Side-chain replacements in a nanobody against a DUF732 protein

The target is a DUF732 domain-containing protein from Geodermatophilus sabuli, possibly a single domain of it: MPIPAPGQTEAEARDEAYLRILAQRPNLSTDATRLFDLADVTCRGFVTGGTGEDVAADLLDRGLSGADASFVAALATYAYCPLFFEDVVYL

The starting nanobody is: QVQLVESGGGLVQPRGSLRLSCAASGFTSRIIFMSWYRQAPGKEREMVSTIFRVPGFTNYSDSVKGRFTISRDNAKNTVYLHMNSLKPEDTAVYYCNAETWNTSPWGQGTQVTVSS

Co-folded model of the target and the binder:
């Protein structure tokens, strides 16, 4: 987990890091709302009983390349729903 | 506070092989994943491969799948990119990147040239 700046919550620091990491990938959207939606799709997919393959398919349907879909799923689970990190499949 | 040094680049013939290394130093226990990126002249930088420190998740771009393998030696704080079946299209400066949640340092880059 990131170390929060003075006056920053842990959740705010995590959200900021999530966006910064994804911004380094040139083919992903730079819109924060879209990027957080990808994390929500990922974690809700697992929480509702989906497989790694189900989550990957949902991310591909959102227009991501296979590599970006796998990376987003890995980062989103690591940051927001870590119990599911080992369920992520790579494409 | 993390420093990265790439090595192993050079000139290689098509269908040849090369191993790149990225040695990390400093607060290396804070690294959550390391990546290789590359940038050819006149092109945007692209992701090549990523490896998470735990539990060994690896990821590859479509252009390198089946030809490149990323690996890690945690004792040496070093990540390797094993490149096989090299093509002229793989010619680029290869950059190592590490992520610590708070910072994302880059190495200086190492040139790989595959003769045409």
């Amino acid at each position: 987990m990131p170390i929060p700046a003075p006056g920053q919550t842990e959740a705010e620091a995590r959200d900021e890091a999530y966006l910064r990491i994804l911004a380094q990938r040139p083919n992903l959207s730079t819109d924060a709302t879209r990027l957080f939606d990808l994390a929500d799709v990922t974690c809700r997919g697992f929480v509702t009983g989906g497989t790694g393959e189900d989550v990957a398919a949902d991310l591909l349907d959102r227009g991501l390349s296979g590599a970006d879909a796998s990376f987003v799923a890995a980062l989103a689970t690591y940051a927001y729903c870590p119990l599911f990190f080992e369920d992520v499949v790579y494409l | 506070q993390v420093q990265l040094v790439e090595s192993g680049g050079g000139l290689v013939q098509p269908r040849g092989s090369l191993r790149l290394s990225c040695a990390a130093s400093g607060f290396t226990s804070r690294i959550i994943f390391m990546s290789w990126y590359r940038q050819a002249p006149g092109k945007e930088r692209e992701m090549v491969s990523t490896i998470f420190r735990v539990p060994g998740f690896t990821n590859y771009s479509d252009s390198v799948k089946g030809r490149f393998t990323i690996s890690r030696d945690n004792a040496k704080n070093t990540v390797y990119l094993h490149m096989n079946s090299l093509k002229p299209e793989d010619t680029a400066v290869y950059y190592c990147n590490a992520e610590t949640w708070n910072t994302s340092p880059w190495g200086q880059g190492t040139q790989v040239t595959v003769s045409s």

Numbering runs sequentially along each chain, without an antibody scheme. Every structure and every effect on binding described here comes from a computer prediction, with nothing measured.

In the starting design, W101 of CDR3 lies among the target's N-terminal M1 and P2 and its helical A17, I21, L75, Y78 and A79. Nearby, the binder's E99 forms a salt bridge with target R20. F33 of CDR1 and F52 and F57 of CDR2 cover a largely hydrophobic target surface that includes F71, A74 and F85. Each mutant is compared with the baseline, the best design up to that point.

1. The replacement N97L in CDR3 ranks better and becomes the baseline. Asparagine and leucine both only graze target Q24, so the direct contact explains little. The binder's E99 gains a hydrogen bond to Q24, and its S104 gains one to target R20, suggesting that leucine helps indirectly by settling the loop.

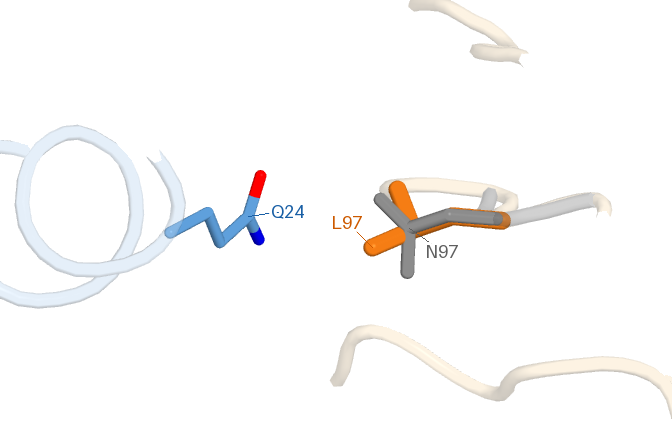
N97L beside target Q24, with the old side chain gray, the new one orange and target residues blue. In every panel, a dashed line is a polar contact in that particular model; the discussion ignores those that don't recur across predictions.

2. Combining R30Y, F52Y and L97M ranks far worse, and the model finds no reliable placement for the nanobody. In the baseline, R30 touches target I3, F52 rests against target F71, A74 and F85, and L97 grazes target Q24. A hydroxyl may fit poorly in the hydrophobic setting of position 52, but any of the replacements could be responsible.

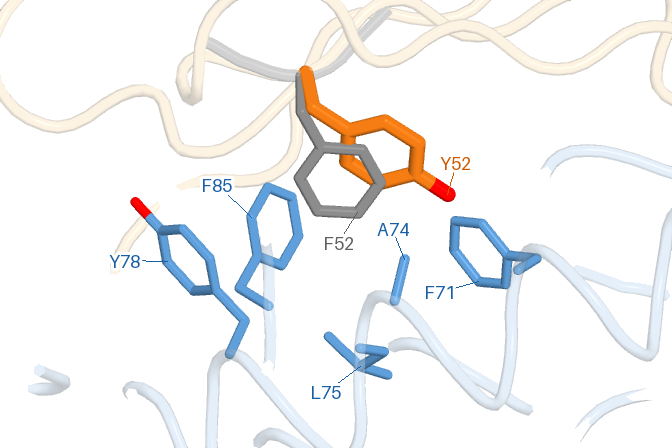
F52Y laid onto the baseline pose, near target F71, A74, Y78 and F85.

3. With F52R, P55G and N102Q, predicted affinity increases, and all three are carried forward. R52 gives up target F71 and A74 but keeps F85 and adds a salt bridge to E86, while the binder's F33 shifts from target I21 to A74 and L75. Position 55 has no steady contact either way, and Q102 keeps only the side-on contact with target I3, losing P2 and a hydrogen bond. Arginine plausibly suits a spot where a ring and an acid are neighbors, though its contribution is not isolated.

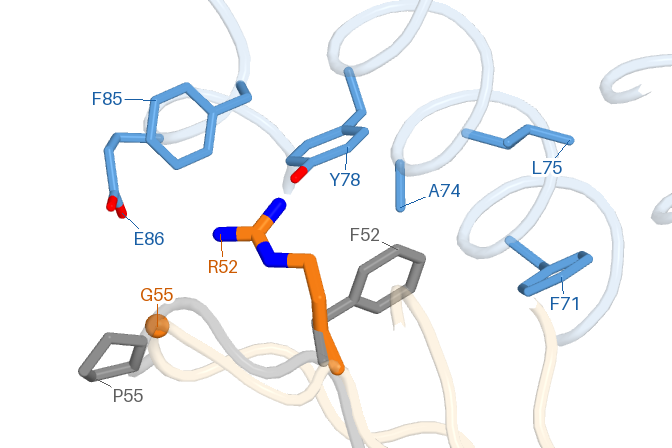
F52R and P55G, with target F71, A74, F85 and E86.

4. R53P in CDR2 ranks about the same, and the baseline stays. Neither residue makes a lasting contact with the target, which probably explains the tolerance. Elsewhere, the binder's E99 loses its salt bridge to target R20 and W101 loses target R14, at no evident net cost.

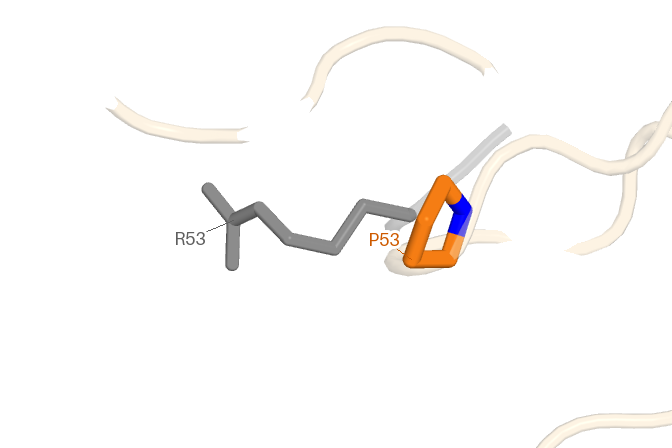
R53P, with no target residue close enough to be drawn.

5. Together, R52Y, G56R and F57R are predicted to destabilize the complex greatly. Y52 meets target F71, A74 and Y90, and R57 takes over the salt bridge to target E86. However, position 57 leaves target S70, F71 and A74, and both 56 and 57 lose backbone hydrogen bonds to target Y90. Keeping the charge pair apparently cannot offset this rearrangement of CDR2.

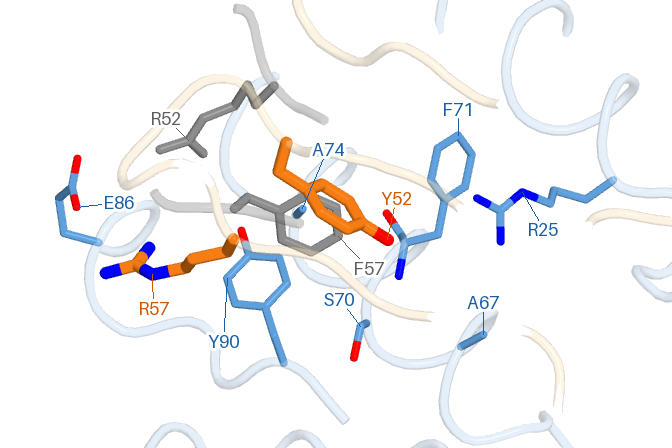
F57R and R52Y, with target S70, F71, A74, E86 and Y90.

6. The mutant carrying I32S, N59R and T103G ranks much worse, with no dependable binding geometry. In the baseline, I32 touches target Y78, N59 hydrogen-bonds to target R25 and the backbone of A67, and the T103 backbone bonds to target R20. Placing an arginine beside R25 could cause repulsion, although lost hydrophobic contact or a looser CDR3 might matter as much.

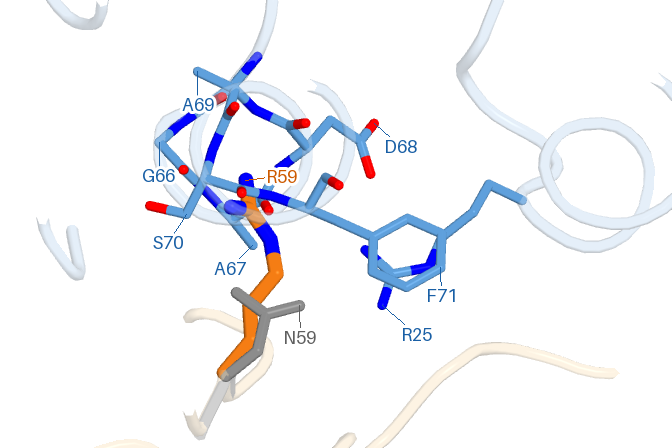
N59R laid onto the baseline pose, near target R25, A67, S70 and F71.

7. E99F sharply decreases predicted affinity, leaving the nanobody's position uncertain. Glutamate pairs with target R20 and lies against I21. Phenylalanine has no charge, and its rigid ring may be too bulky this close to the helix.

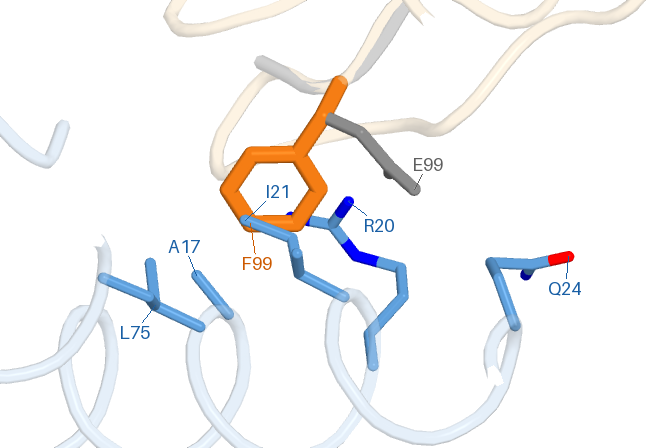
E99F laid onto the baseline pose, near target R20, I21 and Q24.

8. F57L ranks worse and is set aside. Phenylalanine spans target S70, F71, A74 and Y90, whereas leucine reaches only V88 and Y90 and loses the backbone hydrogen bond to Y90. Hydrophobicity alone seems insufficient: the broad ring may be needed to bridge the target's helix and C-terminal loop.

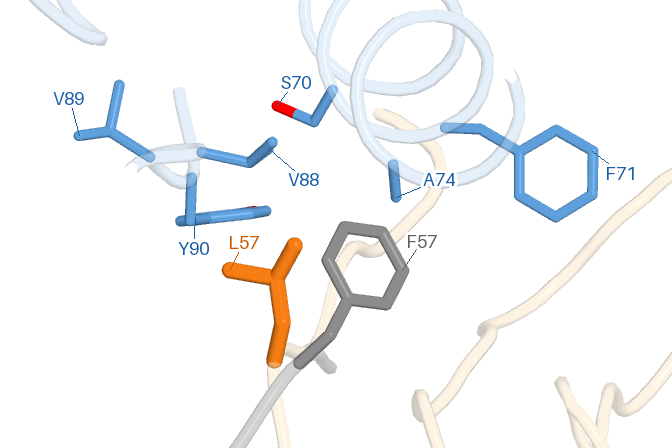
F57L, with target S70, F71, A74, V88 and Y90.

9. F33Q in CDR1 is predicted to destabilize the complex severely, and no trustworthy pose emerges. The baseline ring sits against target F71, A74 and L75. These nonpolar side chains offer an amide no hydrogen-bond partner, so glutamine probably covers them poorly.

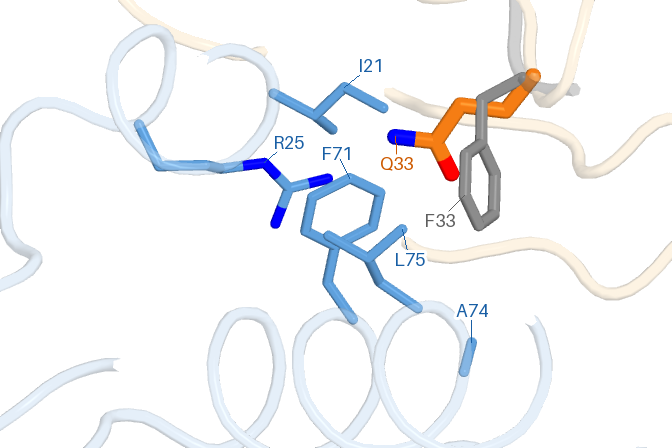
F33Q laid onto the baseline pose, near target F71, A74 and L75.

10. For F57I, T100Q and Q102F together, predicted affinity falls steeply, and the model cannot place the binder with confidence. The replacements affect the ring between target F71 and Y90, a residue whose backbone bonds to target R20, and a contact with target I3. Isoleucine may share leucine's shortcoming at position 57, but the CDR3 changes could contribute too.

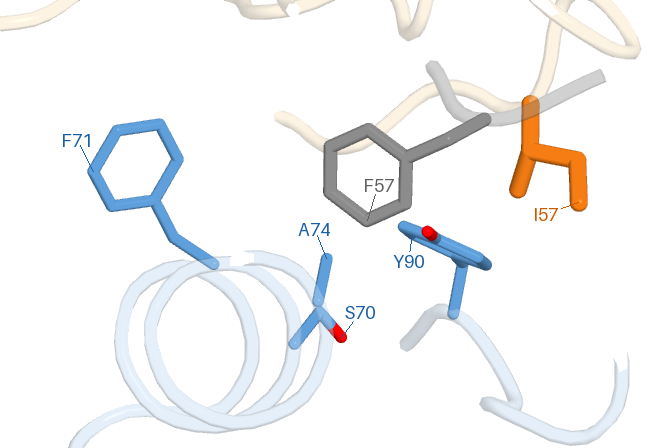
F57I, with target S70, F71, A74 and Y90.

11. F33D ranks far worse, again without a credible pose. Aspartate would put a short, charged side chain where the ring covers target F71, A74 and L75. Together with the glutamine result, this suggests that position 33 needs a large nonpolar residue.

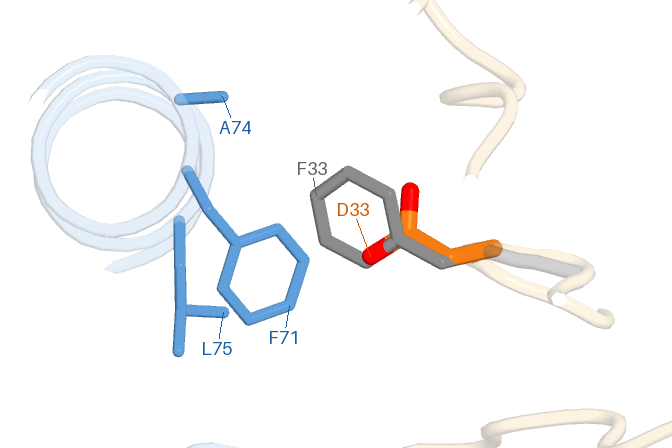
F33D laid onto the baseline pose, near target F71, A74 and L75.

12. T103D is predicted to stabilize the complex and joins the baseline. Both residues hydrogen-bond to target R20 through their backbone. The binder's R30 regains target I3, F33 regains I21, and R52 bonds to the backbone of target A74, while E99 loses its salt bridge. A negative charge near R20 may be favorable, but D103 forms no salt bridge itself, so the benefit may come from a small adjustment of the whole interface.

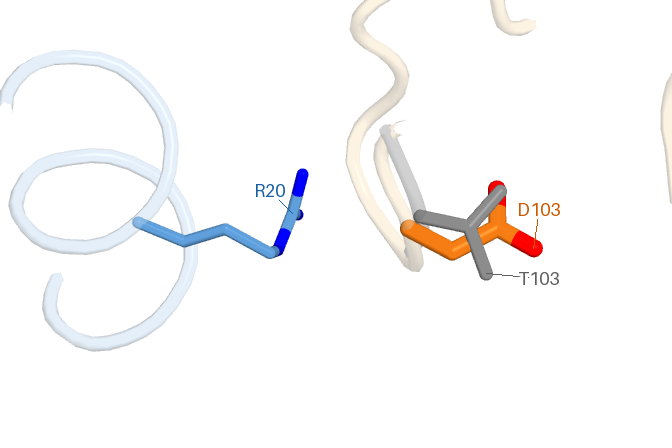
T103D beside target R20.

13. R52F, V54D and W101Y in combination greatly decrease predicted affinity. F52 still touches target Y78 and F85 but cannot make arginine's hydrogen bonds to the target backbone. D54 only brushes F85, where valine met both rings. Y101 loses target R14 and A79 while gaining I21, and the binder's F33 slips off target A74 and L75. The cost may be spread across these sites.

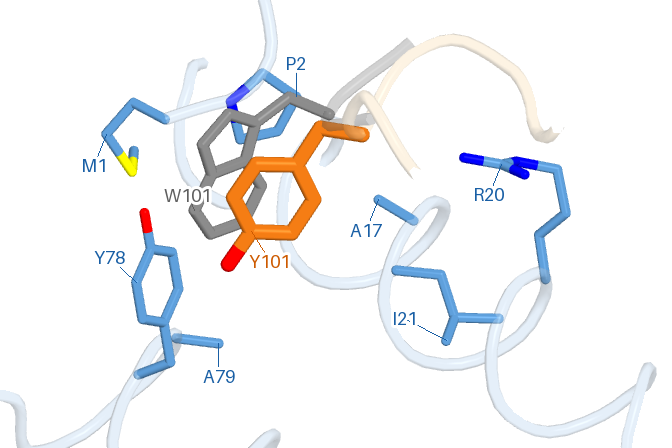
W101Y, with target M1, P2, A17, I21, Y78 and A79.

14. On its own, W101I ranks far worse and yields no well-defined complex. Tryptophan reaches target M1, P2, R14, A17, Y78 and A79, linking the N-terminus and two helices. A compact, branched side chain probably cannot fill that space.

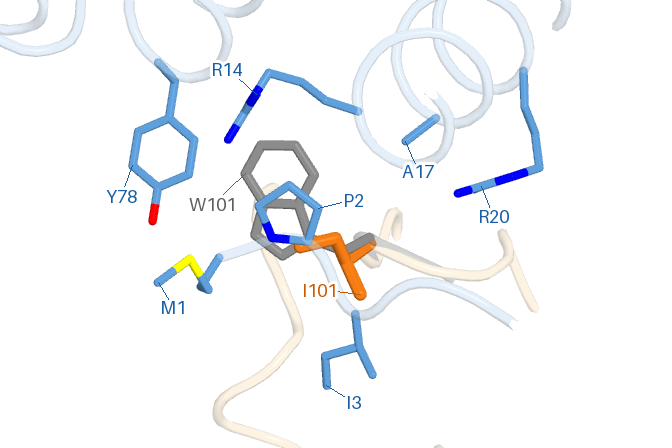
W101I laid onto the baseline pose, near target M1, P2, A17 and Y78.

15. Predicted affinity drops markedly with S104Q, and the binder's placement becomes unreliable. Serine hydrogen-bonds to target R20. Glutamine can also form hydrogen bonds, so its greater length is a likely problem, either overshooting the partner or crowding the loop.

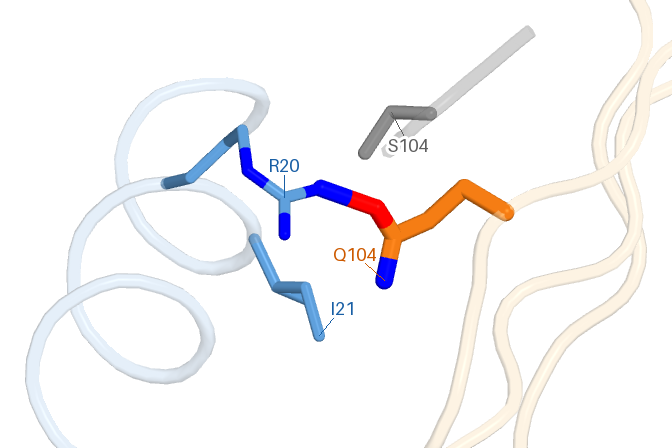
S104Q, with target R20 and I21.

16. V54D, W101F and D103M are together predicted to destabilize the complex substantially. F101 retains most of tryptophan's contacts, exchanging target R14 for I21, and M103 keeps the backbone bond to target R20. D54, however, loses hold of target Y78 and F85, and the contacts gained with T103D disappear. Aspartate at 54 is a suspect here as in mutant 13, but both mutants also replace W101.

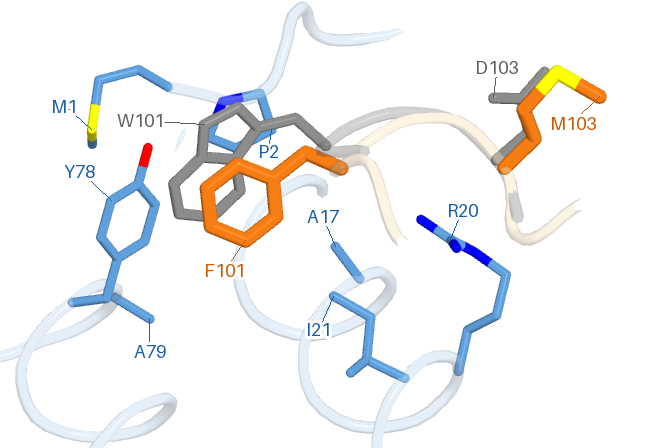
W101F and D103M, with target A17, R20, I21, Y78 and A79.

17. E99G ranks much worse, leaving no convincing pose. In this baseline, glutamate touches target I21 without a salt bridge to R20, so losing that bond cannot be the explanation. Glycine removes the contact and may make CDR3 too flexible. With phenylalanine also unfavorable, position 99 appears to need a close fit, perhaps along with a negative charge.

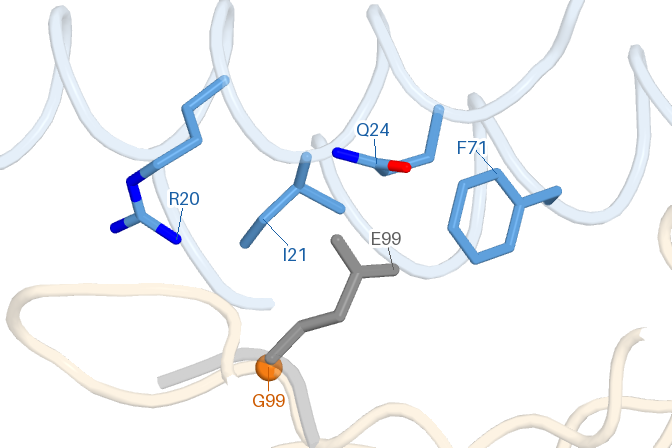
E99G laid onto the baseline pose, near target R20, I21 and Q24.

The best design overall carries F52R, P55G, N97L, N102Q and T103D. It ranks far better than the start, and its interface is predicted with confidence: QVQLVESGGGLVQPRGSLRLSCAASGFTSRIIFMSWYRQAPGKEREMVSTIRRVGGFTNYSDSVKGRFTISRDNAKNTVYLHMNSLKPEDTAVYYCLAETWQDSPWGQGTQVTVSS

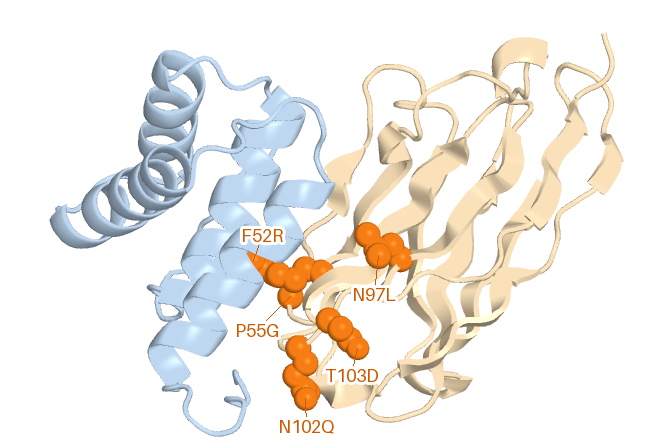
The final complex, with the target pale blue, the binder pale orange and side chains that differ from the start as orange spheres.

Against this target, the predictions favor three large aromatic residues on the binder: W101 between the target's N-terminus and helices, F33 over target I21, F71, A74 and L75, and F57 between target F71 and Y90. At binder position 52 they favor arginine, which lies along target Y78 and F85 and bonds to the nearby backbone, with nonpolar V54 alongside, although neither preference is tested alone.

Around target R20, I21 and Q24, they favor leucine at binder position 97, glutamate at 99, aspartate at 103 and a small serine at 104, with the CDR3 backbone hydrogen-bonded to R20. The choices to avoid are polar residues at 33, aliphatic substitutes for the rings at 57 and 101, a bulky ring or glycine at 99, a longer side chain at 104 and, less certainly, an acid at 54.